# A nanobody on the helices of Pcc1

The starting design was a 115-residue nanobody modelled against a largely helical face of the transcription factor Pcc1 from a Candidatus Lokiarchaeota archaeon.

Target: MSEISNYTIESRVKFNFSTSKLCNLSYNSFSPEMRDLDTKRSKTTMEKRDNSLIFTIQATDITAFRASVNDLIMFGKIIDDCMEIINNP

Starting nanobody: QVQLVESGGALVQPGGSLRLSCAASGFTYPPITARWYRQAPGKEREWVAGMFLKINRPSYEDSVKGRFTISRDDARNTVYLQMNSLKPEDTAVYYCNVISDQQYWGQGTQVTVSS

Numbering runs sequentially along each chain, without an antibody scheme. In CDR1, Y29 and I32 lay against target I85, while T33 and R35 hydrogen-bonded to the target backbone. In CDR2, F52 covered target F30, E33, M74, F75 and I78, with I55 beside it on M74, and K54 and R57 formed salt bridges to target D81 and D71. Framework W47 rested on target P32, E33 and R35, and Y60 and K65 held target D36. CDR3 made only glancing contact.

Nothing was measured: all structures and effects on binding were computed. Each design added substitutions to the parent sequence, the best nanobody up to that point.

## The CDR loops along the target helices

The first design was T33->L + Q103->S. T33 had hydrogen-bonded to the backbone of target S29, and Q103 had grazed target N28. Predicted binding weakened sharply, and no reliable pose emerged. Leucine may have been too bulky so close to the target backbone, though the two substitutions were not separated.

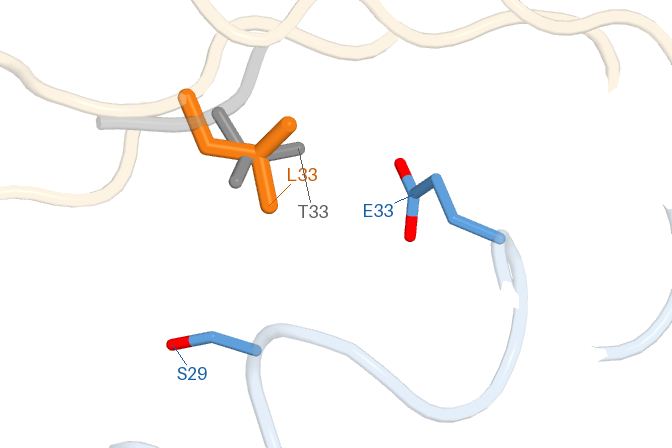
T33->L near target S29 and E33, with the old side chain gray, the new one orange and target residues blue. These views use one predicted model apiece and draw its polar contacts as dashes; the text counts only contacts that most of the models share.

In I55->M + Q103->H, the isoleucine had rested on target M74 and the glutamine had brushed target N28. The modelled interface was about as good as the parent's. M55 reached target I78 as well as M74, H103 stayed peripheral, and binder I32 lost target D81. One hydrophobic side chain seemingly stood in for another, and the parent was kept.

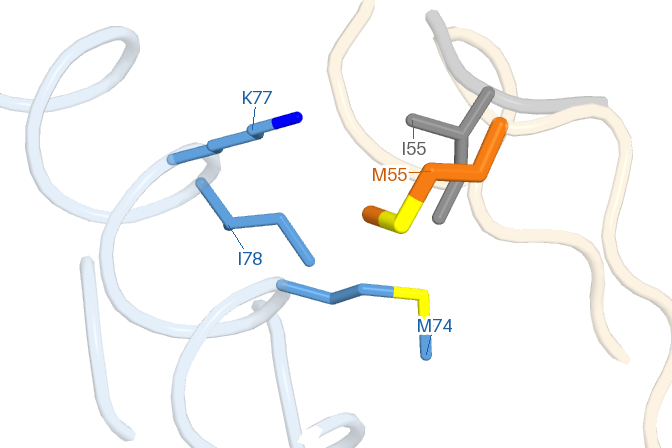
I55->M with target M74, K77 and I78.

G50->D + D101->G replaced a glycine just touching target E33 and an aspartate skimming target L25 and I85. Predicted binding strength fell steeply, leaving no dependable pose. A carboxylate beside target E33 could have been both crowded and repelled.

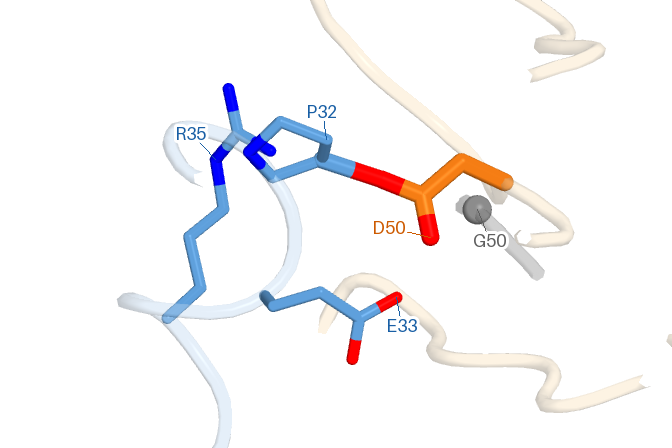
G50->D with target P32, E33 and R35.

Next came Y29->N + S100->G. Y29 had lain on target I85 and P89, while S100 had scarcely met target L25 and I85. With both in place, the nanobody was predicted to outbind its parent. N29 gave up P89 but kept I85 and hydrogen-bonded to the backbone of target N88; G100 remained marginal. The amide plausibly suited the exposed backbone at the target's tail, although neither substitution was tested alone. This became the parent sequence.

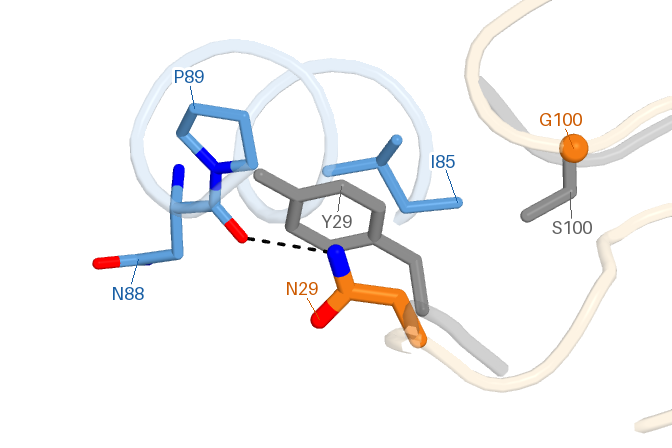
Y29->N + S100->G with target I85, N88 and P89.

R35->N + I99->S changed two contact residues. Binder R35 had hydrogen-bonded to the backbone of target N28 and S29, leaned on P32 and E33, and formed a salt bridge with E33; I99 had packed against target N28. The computed complex was much weaker, with no credible pose. Shortening both side chains perhaps removed too much support at once.

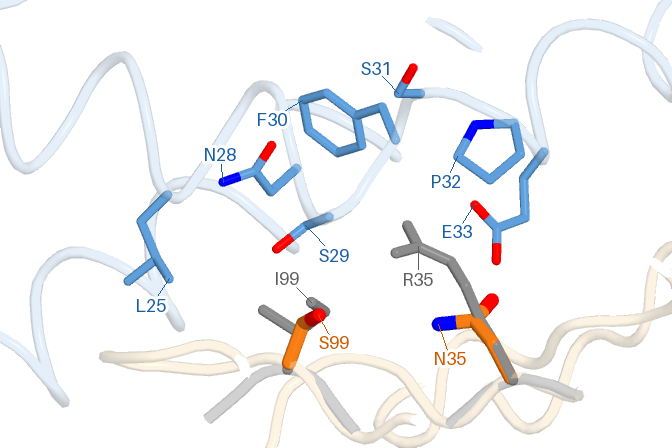
R35->N + I99->S, overlaid on the earlier design's pose, with target L25 and N28 through E33.

## The hydrophobic patch and the acidic flank

I32->L + Q103->S altered an isoleucine nestled among target L25, D81, C82 and I85, and the glutamine at the edge of target N28. Binding was predicted to weaken. L32 kept all four neighbours, S103 had no stable contact, and binder R35 gained a hydrogen bond to the backbone of target S31. However, binder F52 and R57 both came off target M74. Leucine's different branching may have shifted the nanobody, though S103 could have contributed.

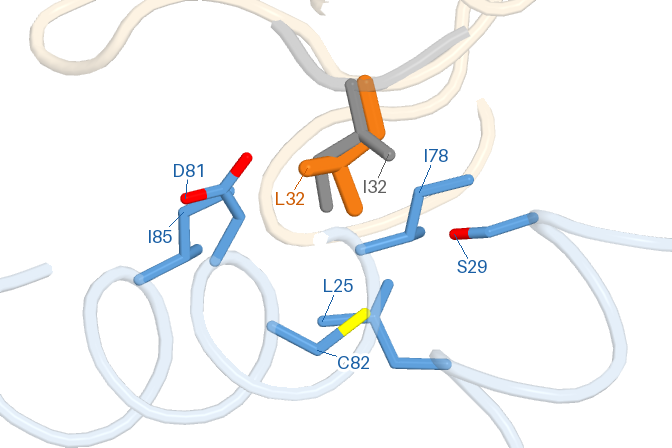
I32->L with target L25, S29, I78, D81, C82 and I85.

I32->K + G50->H changed the same isoleucine and the glycine next to target E33. The predicted interface was far poorer than the parent's and had no settled pose. Lysine would have put a charge into a mostly nonpolar patch, and histidine a ring where there had been no side chain; either might have sufficed.

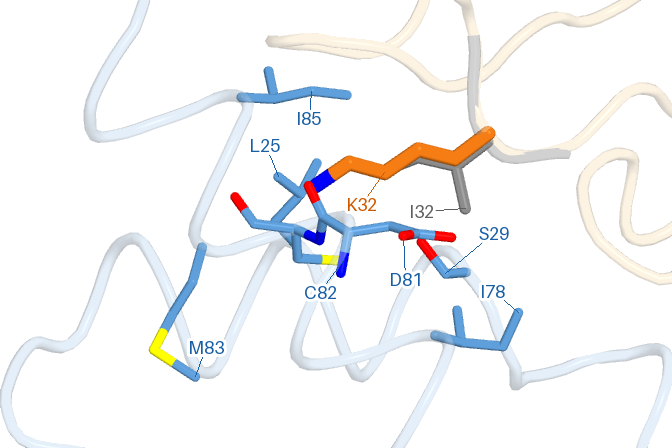
I32->K, overlaid on the earlier design's pose, with target residues including L25, D81, C82 and I85.

In P58->A + S59->D, the proline had lightly touched target D36 and the serine had sat against target E33 and D36. Expected binding strength declined. A58 made no lasting contact and D59 kept only E33. Binder R35 picked up the backbone of target S31, but K65 lost its salt bridge to target D36 and F52 lost target M74. An aspartate between two target acids was probably unfavourable, and removing proline may have loosened the loop.

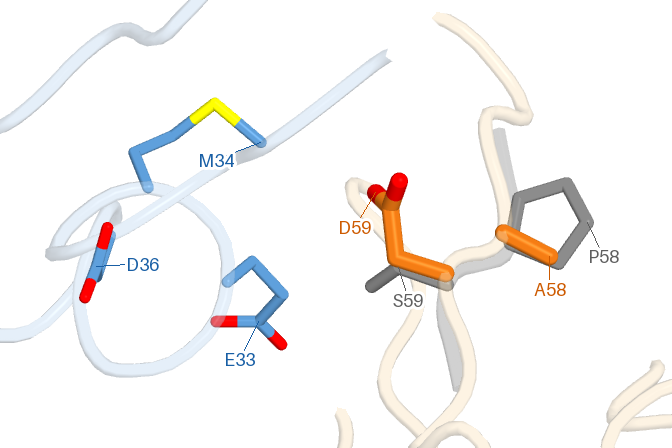
P58->A + S59->D with target E33, M34 and D36.

G50->L + G100->L replaced two glycines, one marginally contacting target E33 and the other target L25 and I85. The nanobody was predicted to underperform its parent badly, and it found no convincing pose. Leucine at 50 carried no charge, so lack of room there seemed a possible explanation.

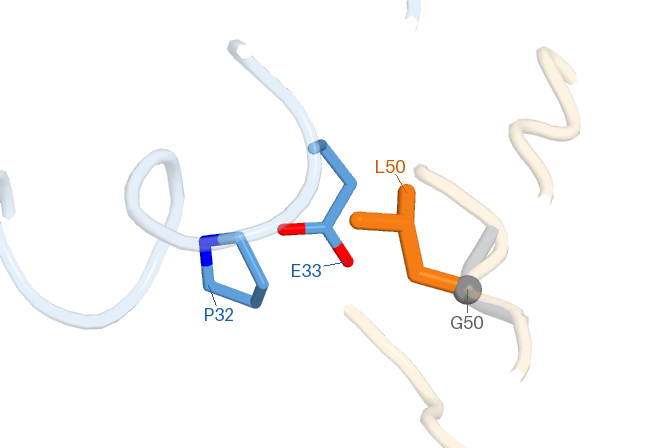
G50->L, overlaid on the earlier design's pose, with target P32 and E33.

T28->E + G50->H paired the glycine by target E33 with a threonine that had only grazed target P89. The modelled complex was much weaker and could not be placed reliably. Every design that filled position 50 had ended this way, whatever its second substitution, suggesting that the glycine allowed a close approach.

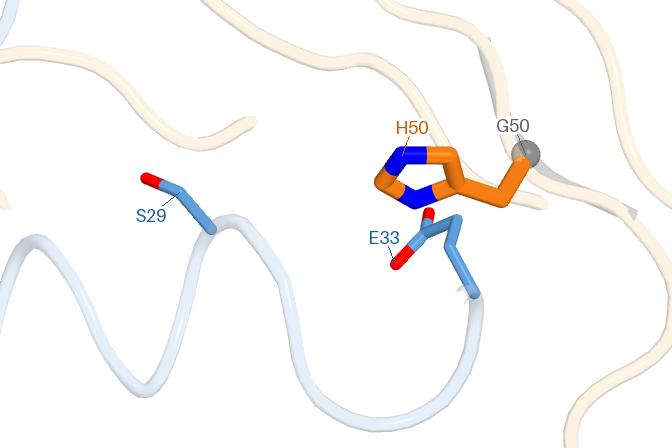
G50->H, overlaid on the earlier design's pose, with target S29 and E33.

## CDR1 and CDR3, from target N28 to the C-terminus

R35->A + G100->Y changed the arginine bonded to target N28, S29 and E33, and the glycine close to target L25 and I85. Predicted binding stayed about the same. A35 held no persistent contact, while Y100 lay on target I85 and P89. Binder T33 traded its hydrogen bond to target S29 for packing, F52 also reached S29, and S59 hydrogen-bonded to target E33. Binder N29 and I32 lost target I85 and D81, respectively. The tyrosine and this resettling may have offset the missing arginine. The parent was retained.

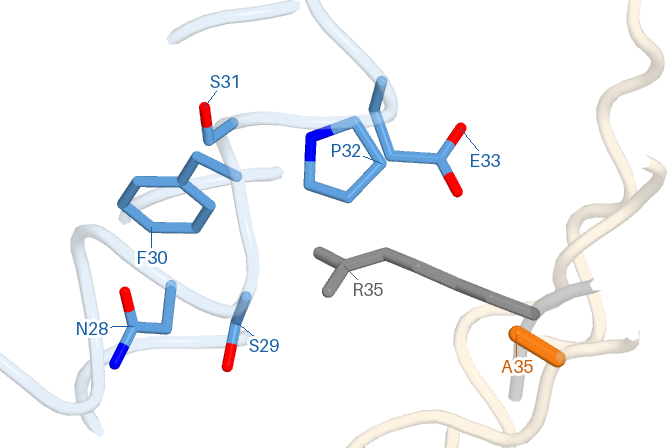
R35->A with target N28 through E33.

In T33->L + G100->N, the threonine had bonded to the backbone of target S29 and the glycine had skirted target L25 and I85. The interface was predicted to be far worse, without a trustworthy pose. Since the previous design had tolerated losing that hydrogen bond, leucine's bulk was a likelier cause, although N100 could not be excluded.

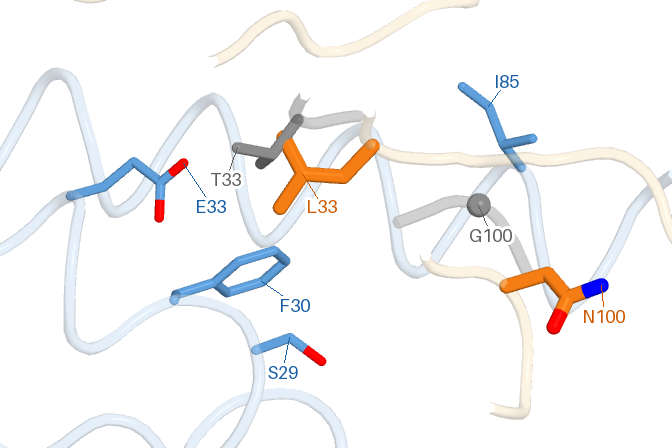
T33->L + G100->N with target S29, F30, E33 and I85.

R35->T + G100->N again replaced the arginine spanning target N28 to E33 and the glycine near target I85. Computed binding strength dropped heavily, and no pose was secure. Threonine could not have matched arginine's reach, and asparagine presumably offered none of tyrosine's compensating packing.

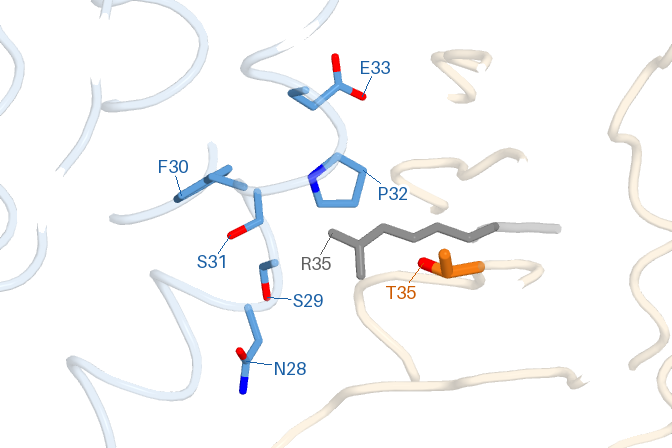
R35->T with target N28 through E33.

T28->N + T33->L changed the threonines at the fringe of target P89 and on the backbone of target S29. The nanobody was predicted to fall far short of its parent, again with no reliable pose. L33 had now fared this way with three different partners, making it the probable cause.

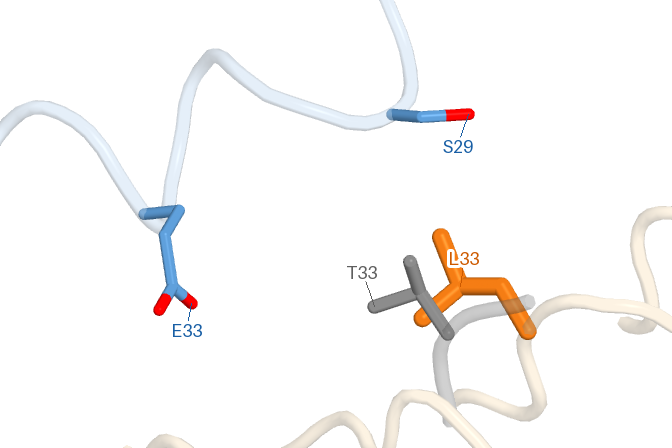
T33->L with target S29 and E33.

G100->Y + D101->T replaced two CDR3 residues that had barely reached target L25 and I85. The predicted complex was tighter. Y100 packed against target I85, T101 met target P89, and binder T28 gained a hydrogen bond to the P89 backbone. Binder T33 lost its bond to target S29, and binder R35 stopped packing against target E33 but kept the salt bridge. Covering the nonpolar end of the target probably outweighed those losses, though the credit could not be divided. This became the parent sequence.

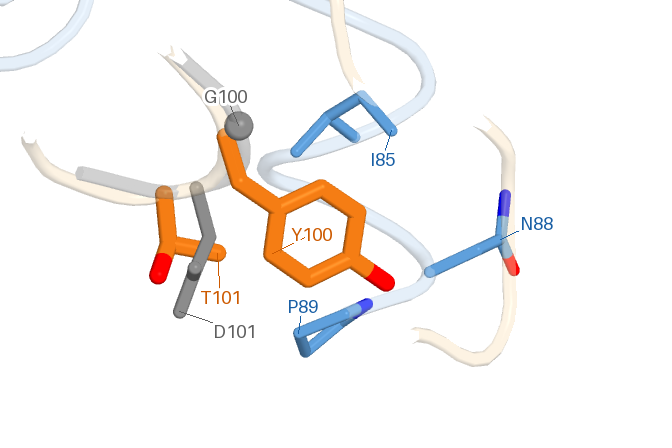
G100->Y + D101->T with target I85, N88 and P89.

R35->Y + Y100->V changed the arginine engaging target N28, S29, P32 and E33, and the tyrosine on target I85. Predicted binding weakened greatly, and the pose became uncertain. A rigid, neutral ring was unlikely to reproduce arginine's bonds, and valine may have been too short to cover I85.

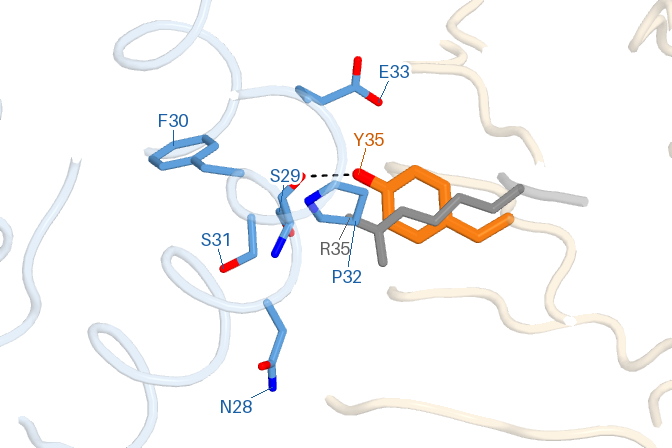
R35->Y with target N28 through E33.

## The whole interface

The best design carried Y29->N + S100->Y + D101->T relative to the start. It was predicted to bind far better than the starting nanobody, with moderate confidence in the modelled interface.

Final nanobody: QVQLVESGGALVQPGGSLRLSCAASGFTNPPITARWYRQAPGKEREWVAGMFLKINRPSYEDSVKGRFTISRDDARNTVYLQMNSLKPEDTAVYYCNVIYTQQYWGQGTQVTVSS

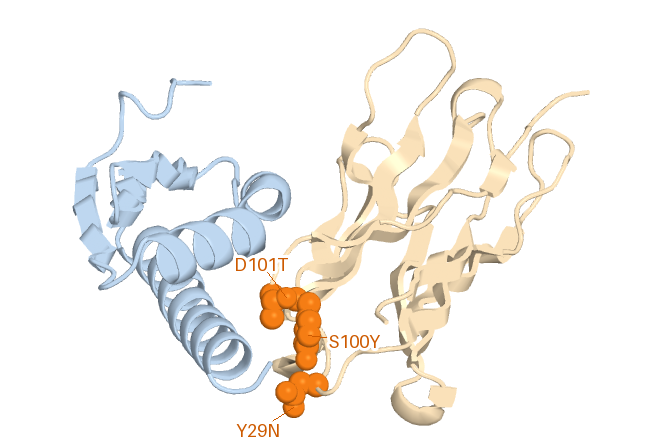
The final complex, with the target pale blue, the nanobody pale orange and side chains differing from the start as orange spheres.

The predictions favored hydrophobic cover over two target patches: binder I32 on L25, C82 and I85, and binder F52 and I55 around M74 and I78, with methionine apparently acceptable at 55. At the target's tail they favored Y100 and T101 packing on I85 and P89, with small polar residues, T28 and N29, bonding to backbone.

The target's acids were met by positive side chains: binder R35 at E33, K54 at E84, R57 at D71 and K65 at D36. Binder E61 paired with the target's own R35, while W47 covered target P32 and E33 and Y60 bonded to target D36. Arginine at binder position 35 also reached the target backbone, and its loss was tolerated only as alanine alongside Y100.

Although all substitutions came in pairs, the predictions argued against any side chain at binder position 50, leucine at 33, leucine or lysine at 32, and added negative charge facing target E33 and D36.